User: The target is a DUF2513 domain-containing protein from Dyella jiangningensis: MGCGMKRDWDLVRQILLELEEVGHDRVVVHDDGQDTNVFGYHCKLMHDAGLIEANITEYHGGAISGQAVRMTWAGHEFLDSIRPKSTWEKVKMQAKEKGIGLTLDAIKTLAEIAMKAAIAG

The starting design is a 74-residue minibinder: RFRVVSLAEYDYYQANPELLRARLDRVIERLRGLGFDVDSPENQARYGRIRQSEFAVTYVAMLALQDLADAAEQ

This is the structural model for those sequences.
Amino acid sequence: MGCGMKRDWDLVRQILLELEEVGHDRVVVHDDGQDTNVFGYHCKLMHDAGLIEANITEYHGGAISGQAVRMTWAGHEFLDSIRPKSTWEKVKMQAKEKGIGLTLDAIKTLAEIAMKAAIAG
Amino acid sequence: RFRVVSLAEYDYYQANPELLRARLDRVIERLRGLGFDVDSPENQARYGRIRQSEFAVTYVAMLALQDLADAAEQ
Repeated sequence: MGCGMKRDWDLVRQILLELEEVGHDRVVVHDDGQDTNVFGYHCKLMHDAGLIEANITEYHGGAISGQAVRMTWAGHEFLDSIRPKSTWEKVKMQAKEKGIGLTLDAIKTLAEIAMKAAIAG
Repeated sequence: RFRVVSLAEYDYYQANPELLRARLDRVIERLRGLGFDVDSPENQARYGRIRQSEFAVTYVAMLALQDLADAAEQ
């Protein structure tokens, strides 16, 4: 029986950033030395969450490969909330301090809090 | 790190895996002609693993070997 992987939200953010920079006739894939299953799993999750369009191949035995094709409108909005690295680092710090798991909604909320704190400081 | 590739090329080789393997073999022969020790046991084991991998792994590994060959010709 296969085990699920935890979401790597740094990887999610980096895939979105890369997609923003590529042209319509290109796609984002794993690089040599990167675990193809980790990358493919994240493409599948991001596609299912409506953040990107992706092409996914699932193999017997649970292996996944993928190519990230483009960001959706929702993907752009999510990236906008965490685009500044300082905001993103504060989101991760706050989640760790509060002992909570990151979700899309939690990240958006924590990003808003981080922005308010930066303005007040 | 990510690699940005042509959508059309990726789709072409995904649909034609034997052509991908043929291209991989040509890149390895190109490396041999450039003086790389492709016949070492380490490299032969590496190429075997690449050939037996899922498409996405084989394709990106082939591109990395192609980059190595291109760099050696500079």

Where do they meet?

Expert: The binder's first strand pairs with the target's Arg26–His30 strand, beside a helical surface that includes Leu11, Ile15 and Phe39. Its first helix lies near target Val27 and Gln67, and its fourth near Asp31 and Asp32. All structures and binding changes here are computational predictions, not measurements. Each mutant is compared with the parent, the best design so far.

User: What does R1N do?

Expert: Predicted affinity holds steady, and the parent stays. Binder Arg1, in a loop, makes a backbone hydrogen bond with target Asp31, whereas Asn1 only grazes Asp31 and Gln34. That bond seems dispensable here.

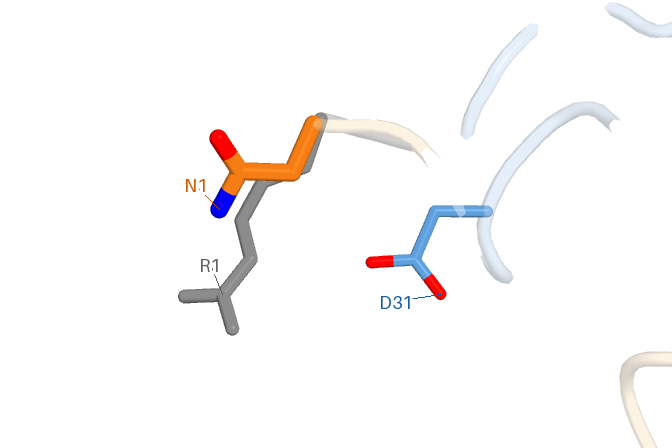
R1N near target Asp31, with the old side chain gray, the new one orange and target residues blue. Here and below, any dashes link polar atoms that lie close in one sampled model; the text counts only contacts that most of the models share.

User: And Q14H, in the binder's first helix?

Expert: It ranks worse and is dropped. Binder Gln14 hydrogen-bonds to target Thr57, while the mutant cannot be placed reliably. A rigid ring may fail to reproduce the reach of glutamine's flexible amide.

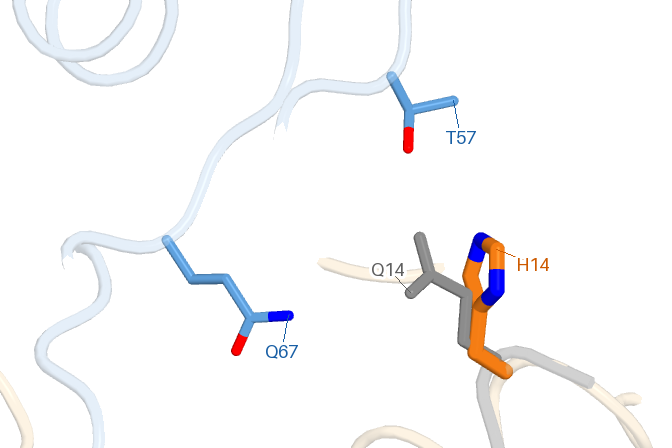
Q14H with target Thr57 and Gln67.

User: How about L7R, in the same helix?

Expert: Predicted affinity rises, and this mutant becomes the parent. Like leucine, Arg7 bonds through its backbone to target Asp25 and rests against Val27, but it also reaches Val69. Its long, flexible stem probably covers more of this nonpolar patch.

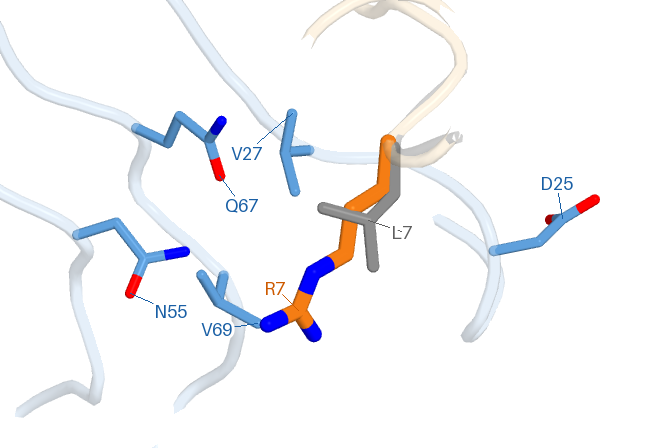
L7R with target Asp25, Val27 and Val69.

User: What happens with V5I?

Expert: It ranks far worse and is discarded. On the binder's strand, Ile5 keeps valine's backbone bond to target Val27 and its contact with Val29, and adds packing against Val27. However, binder Asp11 loses its hydrogen bond to target Gln67, so the extra bulk may shift the binder.

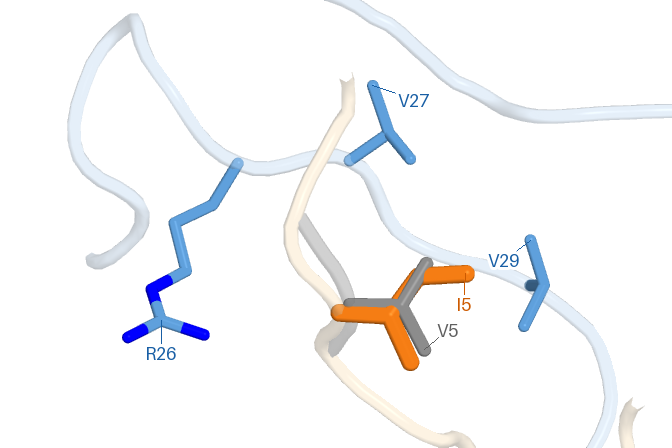
V5I with target Val27 and Val29.

User: And F2H together with A64L?

Expert: The pair is predicted to be highly damaging, leaving no dependable binding geometry. In the parent, strand residue Phe2 nestles among target Leu11, Gln14, Ile15, Glu18, Val28 and Phe39, while Ala64 in the fourth helix touches target Asp32. A polar ring in a largely greasy pocket or a bulkier group against Asp32 could be responsible.

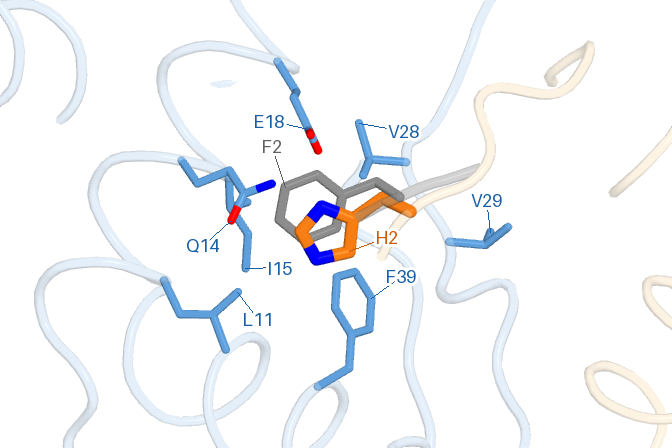
F2H with target Leu11, Ile15, Val28 and Phe39.

User: What about V5M?

Expert: Predicted affinity falls sharply, so Val5 stays. The mutant's position is too uncertain to show whether the contacts with target Val27 and Val29 survive. Together with the isoleucine result, this suggests little room for anything larger than valine.

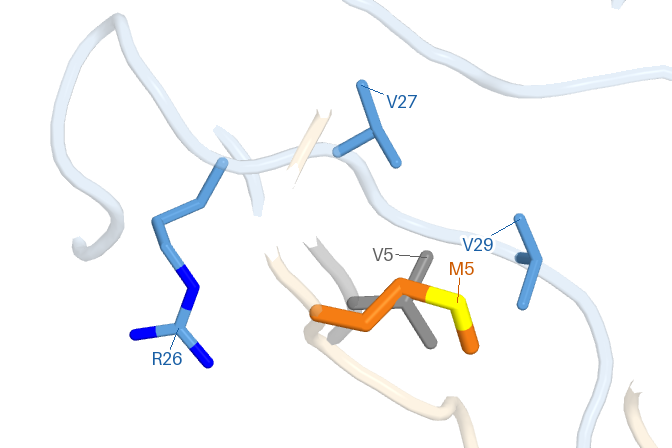
V5M with target Val27 and Val29.

User: What does S6D do, next along the strand?

Expert: It is predicted to be tolerated, without gain, and the parent is unchanged. Serine and aspartate both merely brush target Asp25 and Arg26, which may be why the added charge matters little.

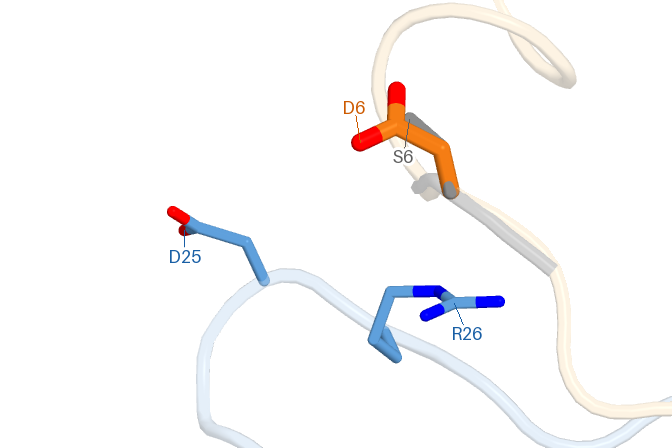
S6D with target Asp25 and Arg26.

User: And V60R, in the fourth helix?

Expert: The mutant ranks far worse and is set aside. Binder Val60 sits against target His30, Asp31 and Asp32, but the arginine version has no trustworthy placement. Despite the nearby acids, compact packing may matter more than complementary charge.

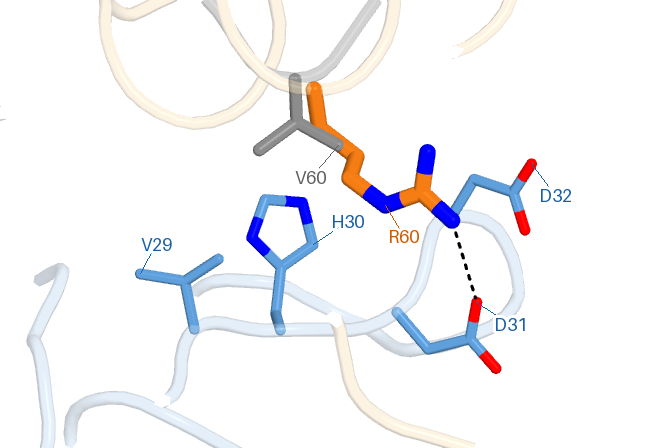
V60R with target His30, Asp31 and Asp32.

User: How does F2S with R7I fare?

Expert: Predicted affinity falls, and neither is kept. Ser2 hydrogen-bonds to target Glu18 and touches Phe39, but gives up phenylalanine's other packing. Ile7 retains the backbone bond and lies against target Asp25, Arg26 and Val27, missing Val69. Binder Val4 also loses target Glu18, and binder Asp11 and Gln14 lose their hydrogen bonds to target Gln67 and Thr57. Either mutation could contribute.

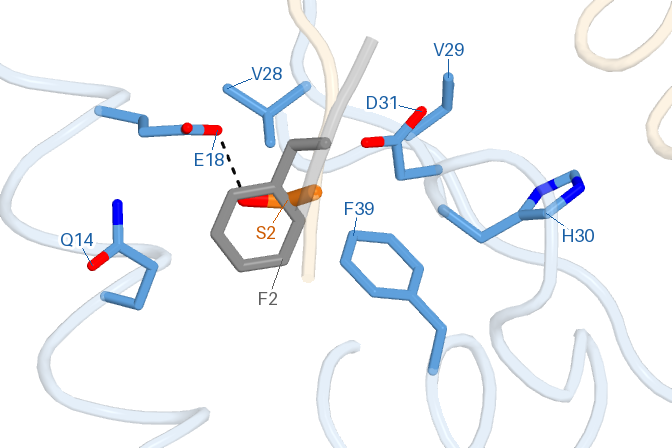
F2S with target Glu18, Val28 and Phe39.

User: What about V60N?

Expert: It is predicted to be very damaging, so Val60 remains. The model cannot settle how this mutant docks. Asparagine is near valine's size, so the packing against target His30, Asp31 and Asp32 may need a nonpolar side chain as well as a compact one.

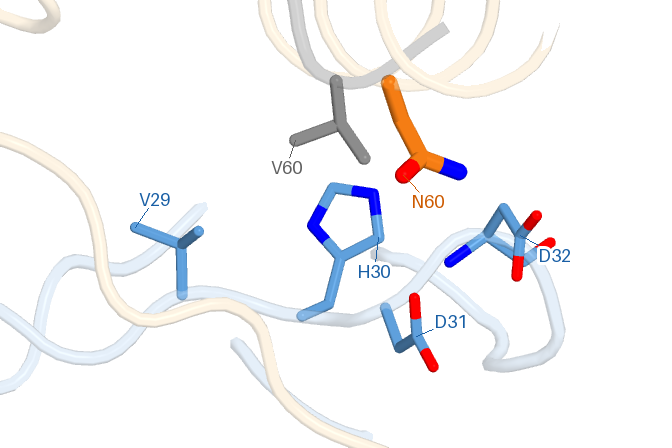
V60N with target His30, Asp31 and Asp32.

User: And R1G combined with F2R?

Expert: Predicted affinity falls steeply, and the pair is rejected, its docking unresolved. Arg1 only skims target Asp31 and Gln34 in this parent, whereas Phe2 fills the pocket by Ile15 and Val28. Burying a charge there is a plausible cause, though glycine could also loosen the binder's terminus.

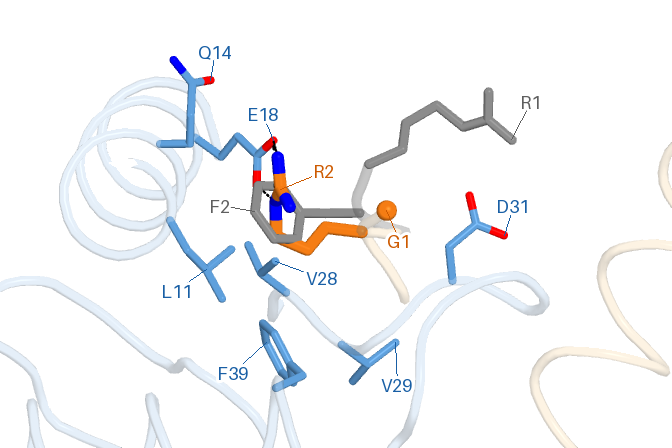
R1G and F2R with target Leu11, Val28, Asp31 and Phe39.

User: What happens with F2Y and R3L?

Expert: Together they rank far worse and yield no credible complex. Tyrosine adds a hydroxyl where Phe2 meets the target's pocket. Leucine cannot form the salt bridge to target Asp31 made by binder Arg3, whose backbone also pairs with Val29. The two effects cannot be separated.

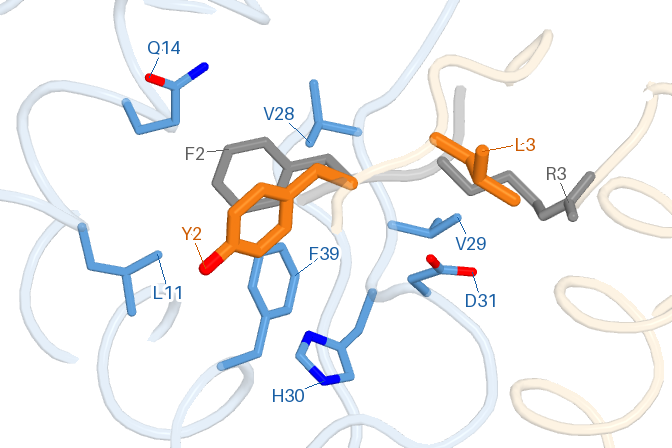
F2Y and R3L with target Val28, Val29, Asp31 and Phe39.

User: And R7F?

Expert: Predicted affinity falls a long way, so Arg7 stays. Arginine lies across target Val27 and Val69, while the mutant's arrangement is uncertain. A broad, stiff ring may not fit where a slender chain does.

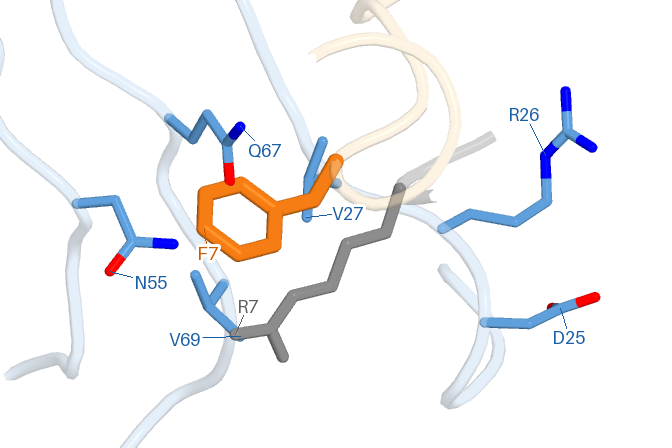
R7F laid onto the earlier design's pose, with target Asp25, Val27 and Val69.

User: How about Y10R, in the first helix?

Expert: It is predicted to be severely damaging and is not kept. Binder Tyr10 leans on target Val29 and Gln67, and no reliable fit emerges with arginine. The flat aromatic face probably supplies packing that a flexible, charged chain cannot.

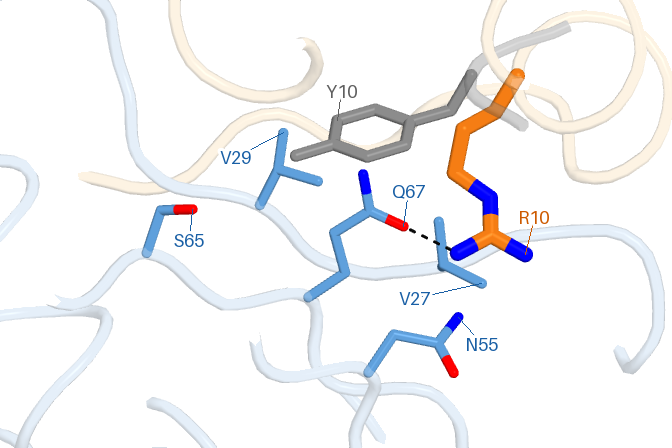
Y10R with target Val29 and Gln67.

User: What does R3H do?

Expert: It ranks far worse, and the parent stands. Binder Arg3 lies along target Asp31 and forms a salt bridge with it. Histidine is shorter and mostly neutral, so it may do neither well, though the mutant's placement is too doubtful to tell.

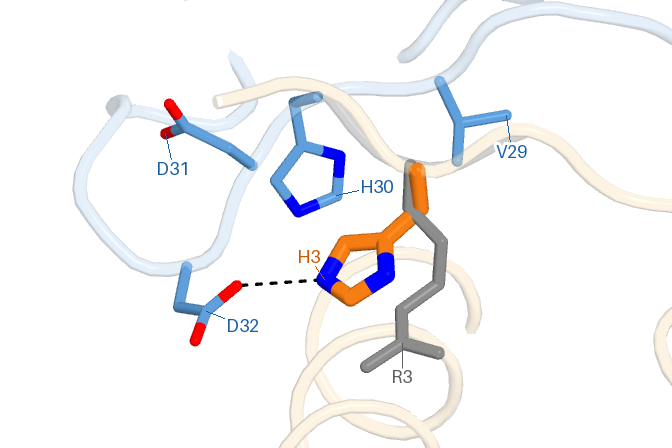
R3H with target Val29 and Asp31.

User: And A61V, in the fourth helix?

Expert: Predicted affinity falls heavily, so Ala61 stays. It hardly meets target Asp32, yet the valine mutant has no convincing docked position. The contacts don't explain this result.

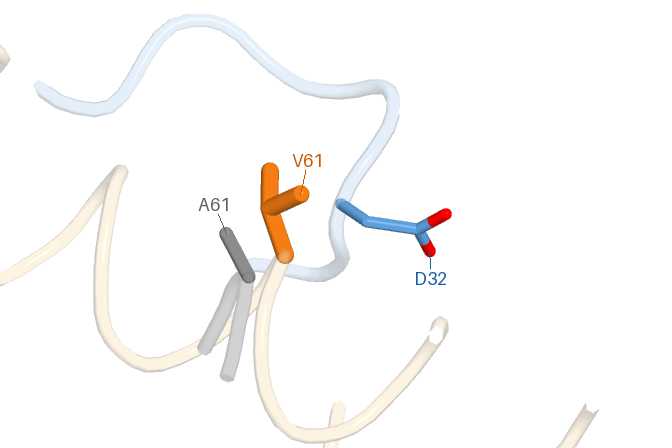
A61V with target Asp32.

User: What about F2M?

Expert: It is predicted to be advantageous and becomes the parent. Met2 keeps target Gln14, Ile15, Glu18 and Val28 but loses Leu11 and Phe39. Binder Arg1 now covers target Leu11 and forms a salt bridge with Asp8, while binder Arg3 loses its bridge to Asp31. A flexible, nonpolar side chain may suit the pocket while letting the terminus settle differently.

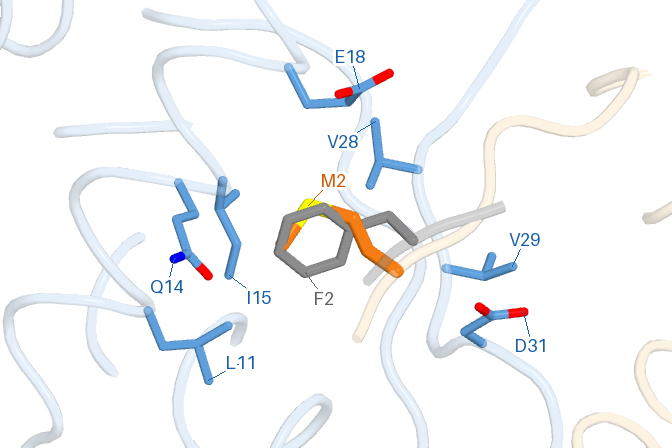
F2M with target Leu11, Ile15, Glu18 and Val28.

User: And S6D together with E54N?

Expert: This mutant ranks better, and both mutations carry forward. Asp6 still only brushes target Asp25 and Arg26, and loop residue Asn54 touches target Tyr59 as glutamate does. Binder Arg7 regains contact with target Val69. S6D alone is neutral in an earlier parent, which hints at E54N, but that mutation is never isolated and the direct contacts explain little.

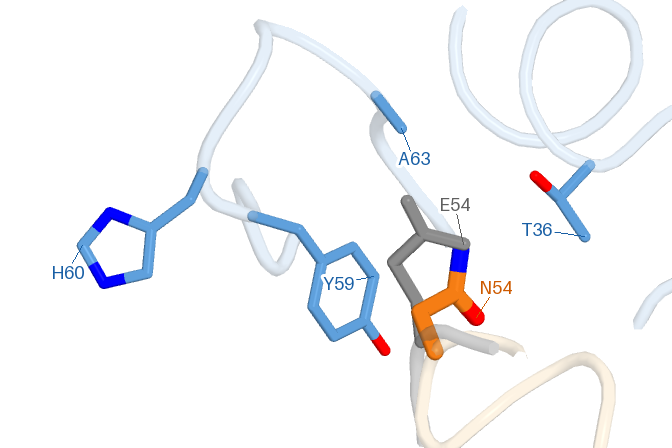
E54N with target Thr36, Tyr59 and Ala63.

User: How does R7K with A61D do?

Expert: Predicted affinity is about the same, so the parent stays. Lys7 preserves the contacts with target Asp25, Val27 and Val69, adds a hydrogen bond to Gln67, and avoids arginine's close approach to the like-charged target Arg70. Asp61, like alanine, scarcely reaches target Asp32, and binder Val4 gains a backbone bond to target Arg26. Lysine looks like a workable substitute, although the mutations could offset each other.

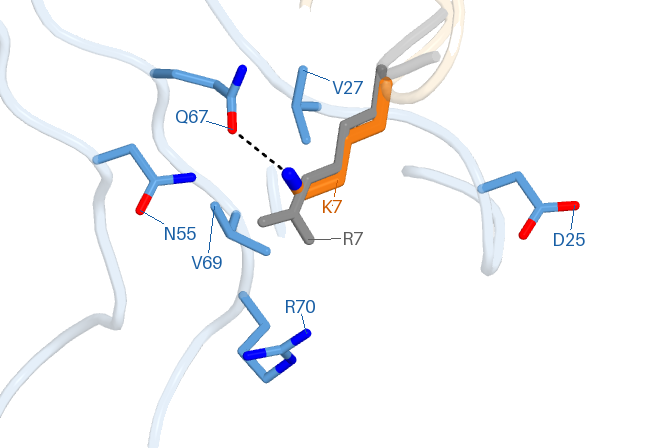
R7K with target Val27, Gln67, Val69 and Arg70.

User: Which design is best overall?

Expert: The one carrying F2M, S6D, L7R and E54N, which ranks far better than the start and has a confidently predicted interface: RMRVVDRAEYDYYQANPELLRARLDRVIERLRGLGFDVDSPENQARYGRIRQSNFAVTYVAMLALQDLADAAEQ

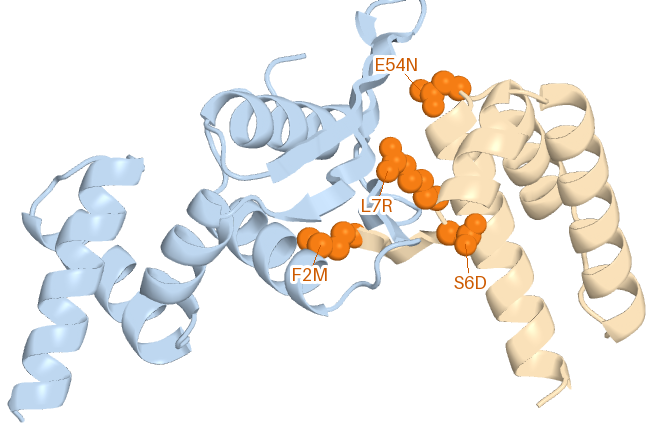
The final complex, target pale blue and binder pale orange, with side chains that differ from the start as orange spheres.

User: So what does this target want from a binder?

Expert: The predictions favor a strand whose backbone pairs with target Val27 and Val29 through binder positions 5 and 3, with compact valine at 5 and arginine at 3. Position 2 does best with flexible, nonpolar methionine, which in the final complex touches target Phe39 as well as Ile15 and Val28. Beside it, binder Arg1 pairs with target Asp8.

In the first helix, they favor a long, flexible side chain at 7 reaching target Val69, tyrosine at 10 against Val29, and hydrogen bonds from binder Asp11 and Gln14 to target Gln67 and Thr57. Binder Val60 suits the target's His30–Asp32 stretch, and Asn54 with Asp6 is favored as a pair.

They argue against extra bulk at 5, phenylalanine at 7, arginine at 10, histidine at 3 or 14, polar or charged residues at 60, and valine at 61. More polar replacements at 2 also look unfavorable, though they appear only alongside other mutations.